Client: What surface of the target does this minibinder cover?

Consultant: It lies across several strands and neighbouring loops of ferrous iron transporter B from Gammaproteobacteria, a patch mixing prolines, valines and aromatic rings with polar and charged groups. The structures are computed rather than measured, as is every verdict on whether binding strengthens, weakens or holds.

Client: The target sequence is MKKYSRGMASFVVMMMLSPVAAQAADGKVTFNGEVIENTCTVVNKDKTVTLPTVQRSALSSAGETAGVVPFTIDLTSCTPGADVSVYFEKDQYVSTEGRLKNTLSDGTEAENVDVELLNTRFTPINLAESPAVAADGTIARPDVIPVAVAEQDGSASLPFYARYYATDAATAGKVATYVNFTVVYP

The starting binder, our first baseline, is MEELIKELAEKLNNGSEVPEAEKDGYTYRVLPYLDENGKVIKINAVITKDDDKGRILESMILEFPLNQ

Predicted complex (target, then binder):
């Protein structure tokens, strides 16, 4: 004979949602950045700067310089009252010393000569130096001096110098190089 | 401004490579442009106005061909 038990055999089965123990990470990598509206226009995006013809004797040993010229990067339609600068982009023709190498290799080229850029204070710009990235994601180069945007018309003119720089006794020939840049608000 | 540029250009003739001076908050730099014989055939004056924190407020480049 079977005996039925009349006890409430129902335990409330509490499905315990056990919190998954959070495991400590070994480290964190943070990525910050910004996408901005374009508020400046570059005048003559493909500017040409002509260095003078110089005698090889002016570039006869490493560290000699010759043929300095000034140039500007000119901007319009910038935000009035802002500060503006440029970031010179590093590519294959930027030397490890931060100068612009001769791009010519057709047998007409001068050898052992770079083009050196200088800021408005006549200080060489190290184009190989990584830009400083601020906590807000802005890119700055400490050797490129910002320019105030004109309040009245939103224009700015960033002055620079360029010169030949001998990496060793230069050879006679042609020099051609370039640098790309991006406008930045520091 | 014309007088200071002339004075700086005389320093080029005395062997200065990039003579500079300040006047009224402007910095003046004078650069020679040489021909292939090393003769100065024009000069460039670079004129900037900076603030105390070293930002550039104004800039200008003037070119002066030399008479022959």
């Amino acid at each position: 004979m079977k005996k039925y038990s009349r006890g409430m055999a129902s335990f409330v089965v509490m499905m315990m949602l056990s919190p998954v123990a959070a495991q400590a990470a070994d480290g964190k990598v943070t990525f910050n950045g910004e996408v901005i509206e374009n508020t400046c226009t570059v005048v003559n995006k493909d500017k040409t700067v002509t260095l003078p013809t110089v005698q090889r004797s002016a570039l006869s040993s490493a560290g000699e310089t010759a043929g300095v010229v000034p140039f500007t990067i000119d901007l319009t339609s910038c935000t009035p009252g802002a500060d503006v600068s440029v970031y010179f982009e590093k590519d294959q023709y930027v030397s490890t010393e931060g100068r612009l190498k001769n791009t010519l290799s057709d047998g007409t080229e001068a050898e052992n000569v770079d083009v050196e850029l200088l800021n408005t204070r006549f200080t060489p710009i190290n184009l190989a130096e990584s830009p400083a990235v601020a906590a807000d994601g802005t890119i700055a180069r400490p050797d490129v001096i910002p320019v105030a945007v004109a309040e009245q018309d939103g224009s700015a003119s960033l002055p620079f110098y360029a010169r030949y720089y001998a990496t060793d006794a230069a050879t006679a020939g042609k020099v051609a190089t370039y640098v790309n840049f991006t406008v930045v608000y520091p | 401004m014309e007088e200071l540029i002339k004075e700086l250009a005389e320093k080029l003739n005395n062997g200065s490579e990039v003579p500079e001076a300040e006047k009224d908050g402007y910095t003046y730099r004078v650069l020679p442009y040489l021909d292939e014989n090393g003769k100065v055939i024009k000069i460039n004056a670079v004129i900037t106005k900076d603030d105390d924190k070293g930002r550039i407020l104004e800039s200008m480049i003037l070119e002066f061909p030399l008479n022959q």

What happens with L to H at position 34, N to L at 44 and L to N at 57?

Consultant: This variant is predicted to impair binding severely. In the baseline, binder N44 rests on target P70, while both leucines only graze the target. No reliable bound structure emerges, and no single substitution can be blamed.

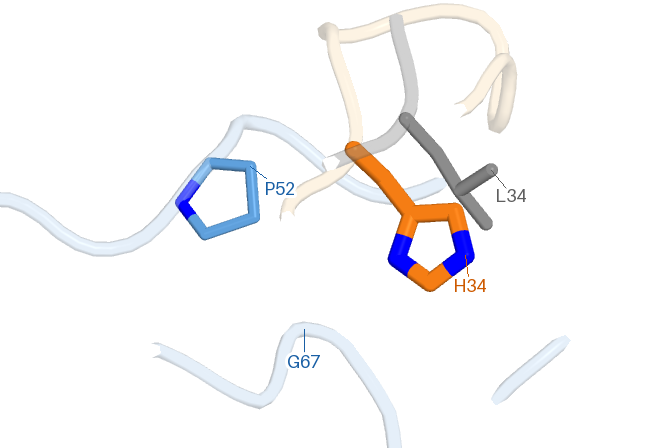
L to H at position 34, overlaid on the earlier pose near P52 and G67, with the old side chain gray, the new orange and target residues blue. Only one of the repeated predictions is pictured each time, with dashes for its possible hydrogen bonds; the text counts only contacts that most of the models share.

Client: And N to H at position 44, L to I at 57 and P to E at 65?

Consultant: Together they are predicted to improve binding, so all three enter the baseline. Binder H44, in the third strand, still meets target P70, and a flat ring may suit proline better. But I57 only brushes target A148, E65 has no lasting contact, and binder S59 loses its packing against P159, so the source of the gain is uncertain.

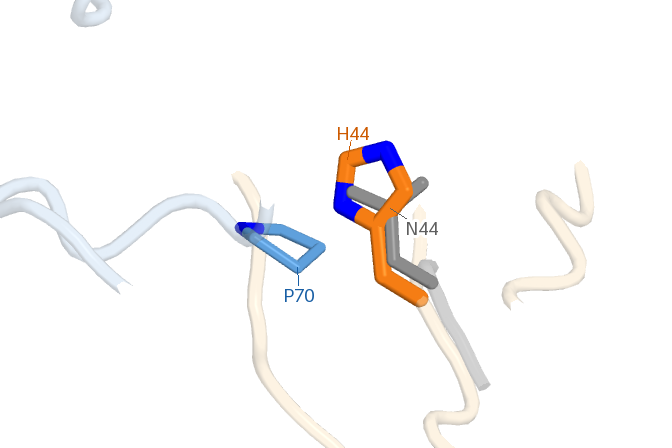
N to H at position 44, beside target P70.

Client: What about R to K at position 55, in the fourth strand?

Consultant: It is predicted to impair binding, so arginine stays. Lysine keeps the salt bridge to target D83 but gives up contact with P146 and A148. Arginine's longer, flat-ended side chain probably supplies packing as well as charge.

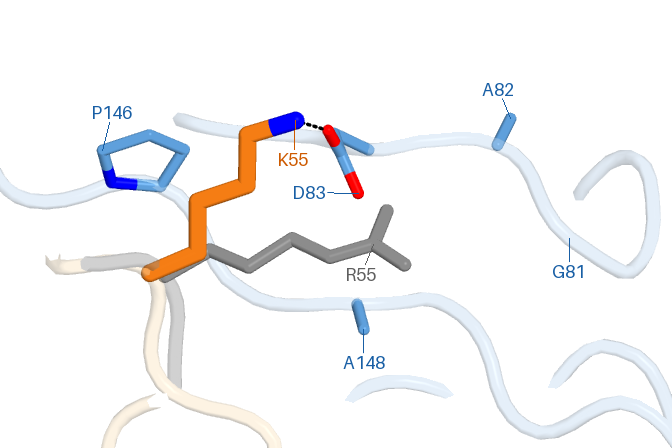
R to K at position 55, near target D83, P146 and A148.

Client: Take R to P at position 29, E to N at 36 and S to H at 59.

Consultant: The prediction is heavily impaired binding, with no dependable pose. Binder R29 normally hydrogen-bonds to the target's T120 backbone and lies against R121 and F122. Proline cannot donate that bond and may distort the second strand, though the other substitutions could contribute.

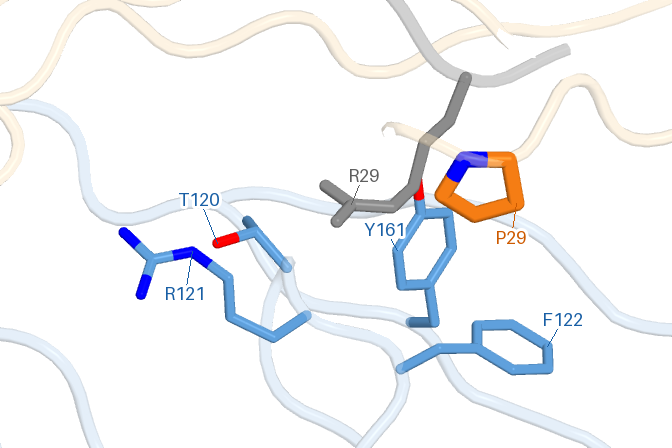
R to P at position 29, near target T120, R121 and F122.

Client: How does H to T at position 44 fare?

Consultant: Threonine is predicted to impair binding, and histidine remains. It still touches target P70, but binder I61 loses contact with F71. The short, branched side chain may support this patch less well than a ring.

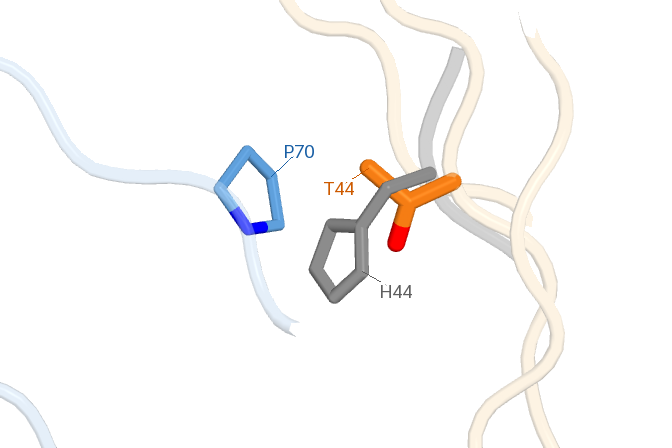
H to T at position 44, beside target P70.

Client: And L to Y at position 31, in the second strand?

Consultant: That alone is predicted to impair binding drastically. Binder L31 nestles among target V68, P70 and Y161. Tyrosine yields no trustworthy complex, probably because its rigid ring and hydroxyl do not fit that hydrophobic space.

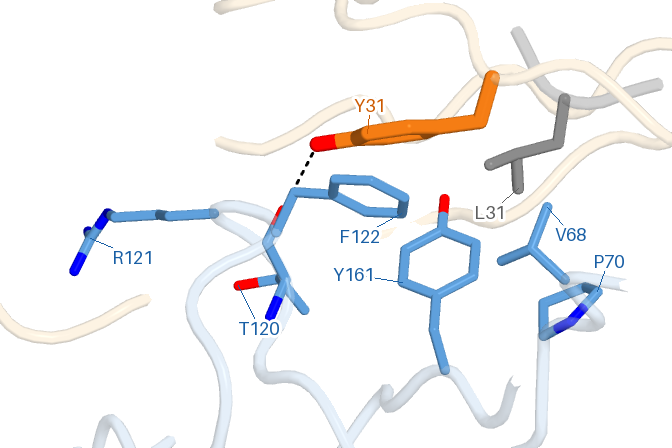
L to Y at position 31, among target V68, P70, F122 and Y161.

Client: What of E to D at position 2, P to R at 19 and D to E at 52?

Consultant: The set is predicted to improve binding and joins the baseline. None of the three holds a steady target contact, before or after. However, binder E17 gains a hydrogen bond to target T65 and a salt bridge to R163, while binder L31 loses contact with P70. Replacing the nearby proline might free E17's loop, but that substitution is not isolated.

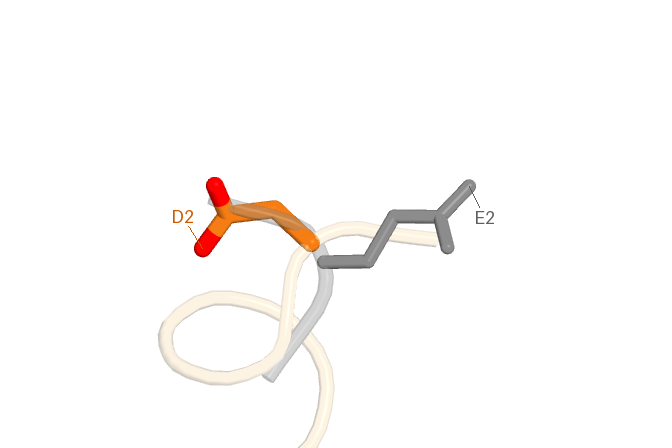
E to D at position 2, with no target residue close enough to draw.

Client: What does G to A at position 54 do?

Consultant: It is predicted to impair binding sharply, leaving no credible pose. Binder G54, in the fourth strand, makes a backbone hydrogen bond to target R121. A methyl group may crowd that approach or disfavor a backbone shape that glycine allows.

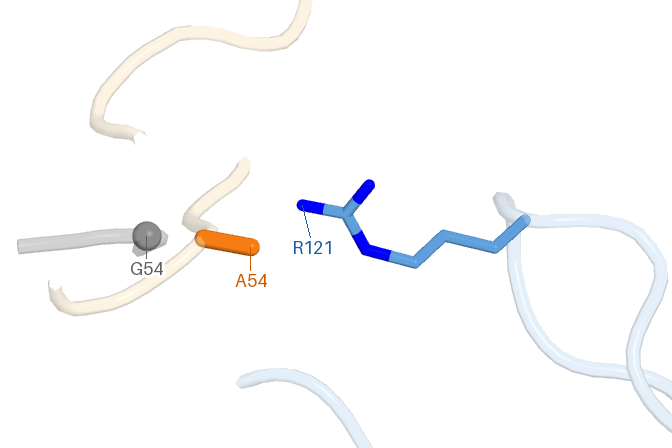
G to A at position 54, beside target R121.

Client: Consider R to T at position 29, V to S at 46 and R to V at 55.

Consultant: Binding is predicted to be greatly impaired. The pose shifts, T29 lacks the bond to target T120, and V55 cannot pair with D83, though binder K53 now does. Binder S46 trades valine's packing on P70 and Y161 for hydrogen bonds to T120 and Y161, and binder E17 loses its polar links. The new bonds apparently cannot compensate.

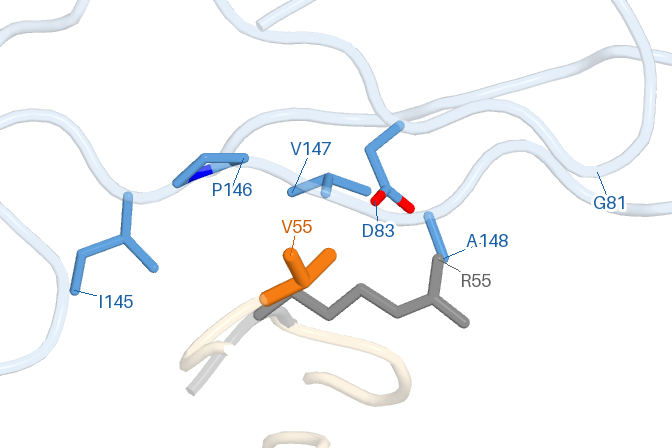
R to V at position 55, near target D83, P146, V147 and A148.

Client: And E to D at position 17, R to K at 29 and I to H at 61?

Consultant: These too are predicted to impair binding badly. The shorter D17 no longer holds target T65 or R163. K29 keeps the T120 bond but leaves R121, and H61 touches only P70, where isoleucine also covers F71 and T72. Each sheds contacts, so all may contribute.

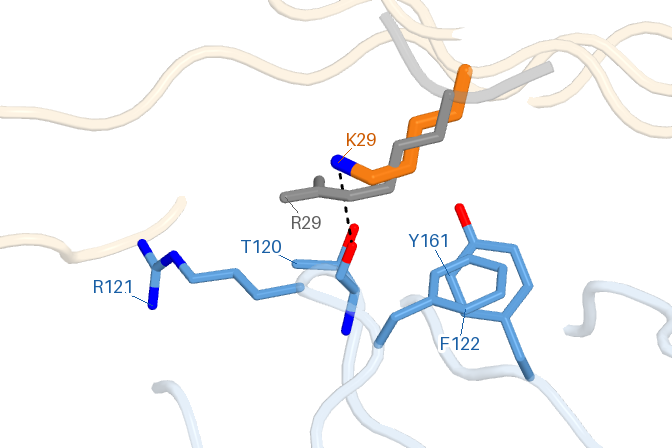
R to K at position 29, near target T120, R121 and F122.

Client: How about R to Y at position 29, E to S at 36 and I to W at 56?

Consultant: A large impairment of binding is predicted, without a convincing pose. Binder I56 fits against target T120, I145 and V147, while its backbone hydrogen-bonds to P146 and A148. Tryptophan could pry that pairing apart, though losing R29 or E36 may also matter.

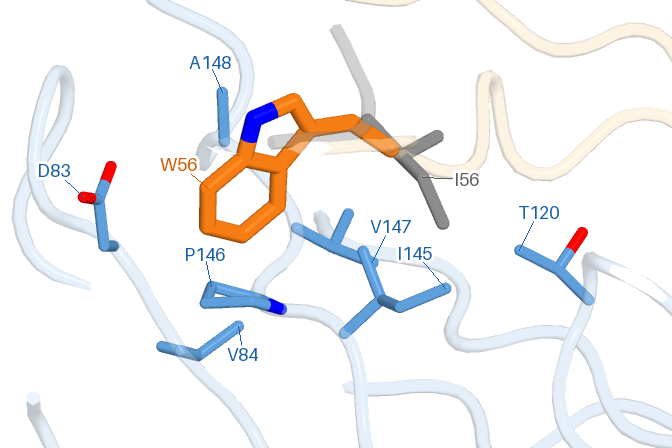
I to W at position 56, overlaid on the earlier pose near target T120, I145 and V147.

Client: What about R to E at position 29, E to I at 36 and R to N at 55?

Consultant: They are predicted to impair binding substantially. E29 loses target T120 and R121, and I36 keeps its backbone bond to Q55 but leaves T53. N55 only hydrogen-bonds to D83, with binder K53 taking over the salt bridge, and binder E17 loses its polar links. Removing both arginines plausibly costs much of this.

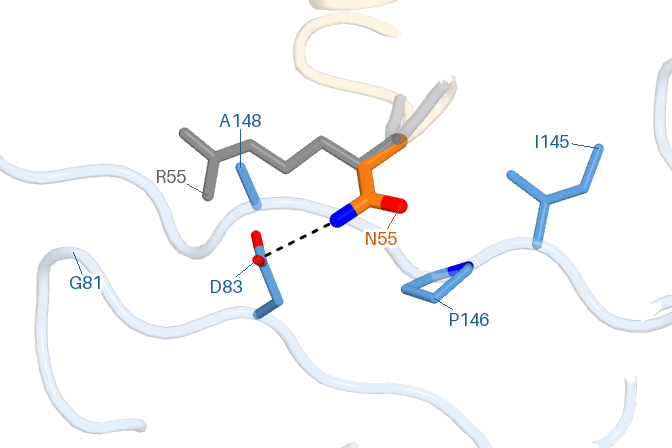
R to N at position 55, near target D83 and P146.

Client: And E to D at position 36, I to V at 57 and I to S at 61?

Consultant: The variant is predicted to impair binding profoundly, and cannot be placed reliably. Binder E36 normally reaches from a loop to target T53, and I61 covers P70, F71 and T72. Small, polar serine probably leaves that patch bare, but all three side chains shrink at once.

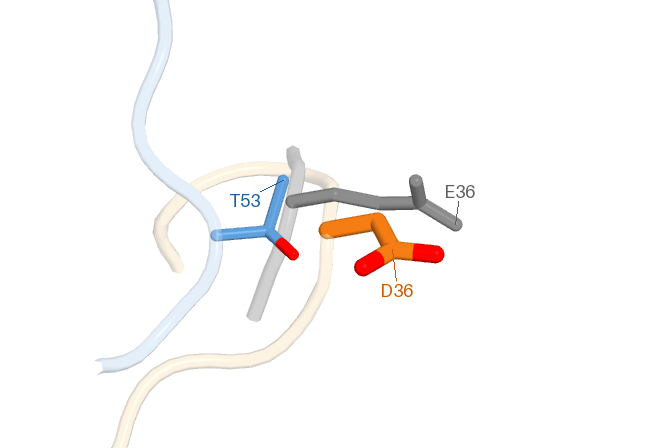
E to D at position 36, beside target T53.

Client: What happens with R to W at position 29, H to W at 44 and D to W at 50?

Consultant: Predicted binding is strongly impaired. All three rings find target surface, but the T120 hydrogen bond and binder D50's salt bridge to target R121 disappear, as does binder G54's backbone bond. Bulk seems a poor replacement for those polar pairings.

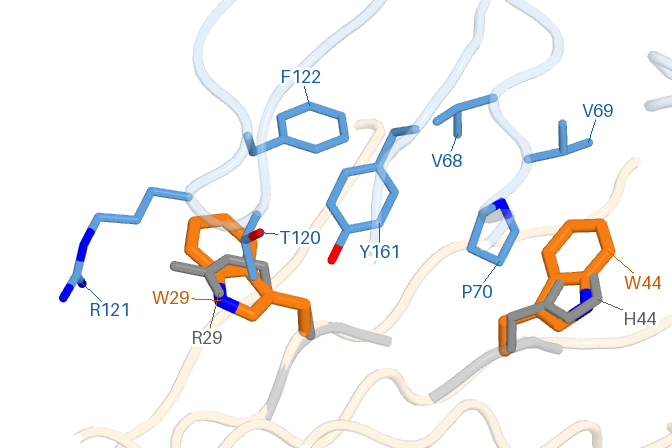
R to W at position 29 and H to W at 44, near target V69, P70, R121 and F122.

Client: And D to E at position 50, in the third strand?

Consultant: It is predicted to improve binding and is kept. The salt bridge to target R121 persists, and binder L31 regains P70. The longer acid may reach its partner with less strain, letting the binder settle.

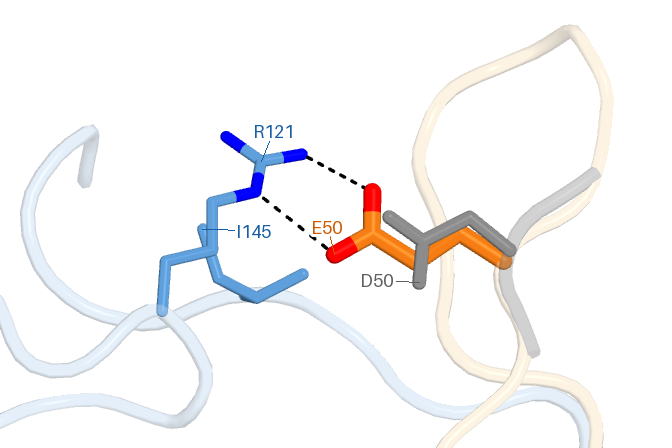
D to E at position 50, near target R121 and I145.

Client: Which design comes out best overall?

Consultant: That last variant, predicted to bind far better than the start, with a confidently modelled interface. It carries D2, R19, H44, E50, E52, I57 and E65, and reads MDELIKELAEKLNNGSEVREAEKDGYTYRVLPYLDENGKVIKIHAVITKEDEKGRIIESMILEFELNQ

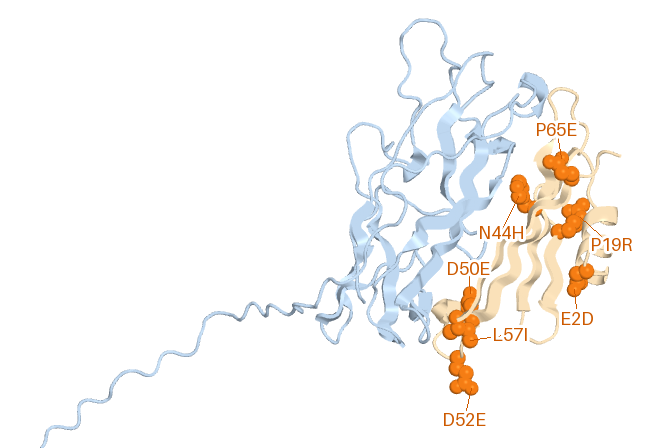
The final complex, target pale blue and binder pale orange, with side chains differing from the start as orange spheres.

Client: So what does this target want from a binder?

Consultant: The predictions favor a snug hydrophobic center, with binder L31, V46 and I61 around target P70, H44 alongside, and I56 against I145 and V147. Around it they favor long charged side chains: binder E17 for target R163, E50 for R121, R55 for D83 and R29 for the T120 backbone. Position 54 prefers glycine. Single substitutions argue against tyrosine at 31, threonine at 44, alanine at 54 and lysine at 55. Combined ones suggest, less firmly, avoiding tryptophan at the interface, polar residues at 46 and 61, and the loss of arginine at 29.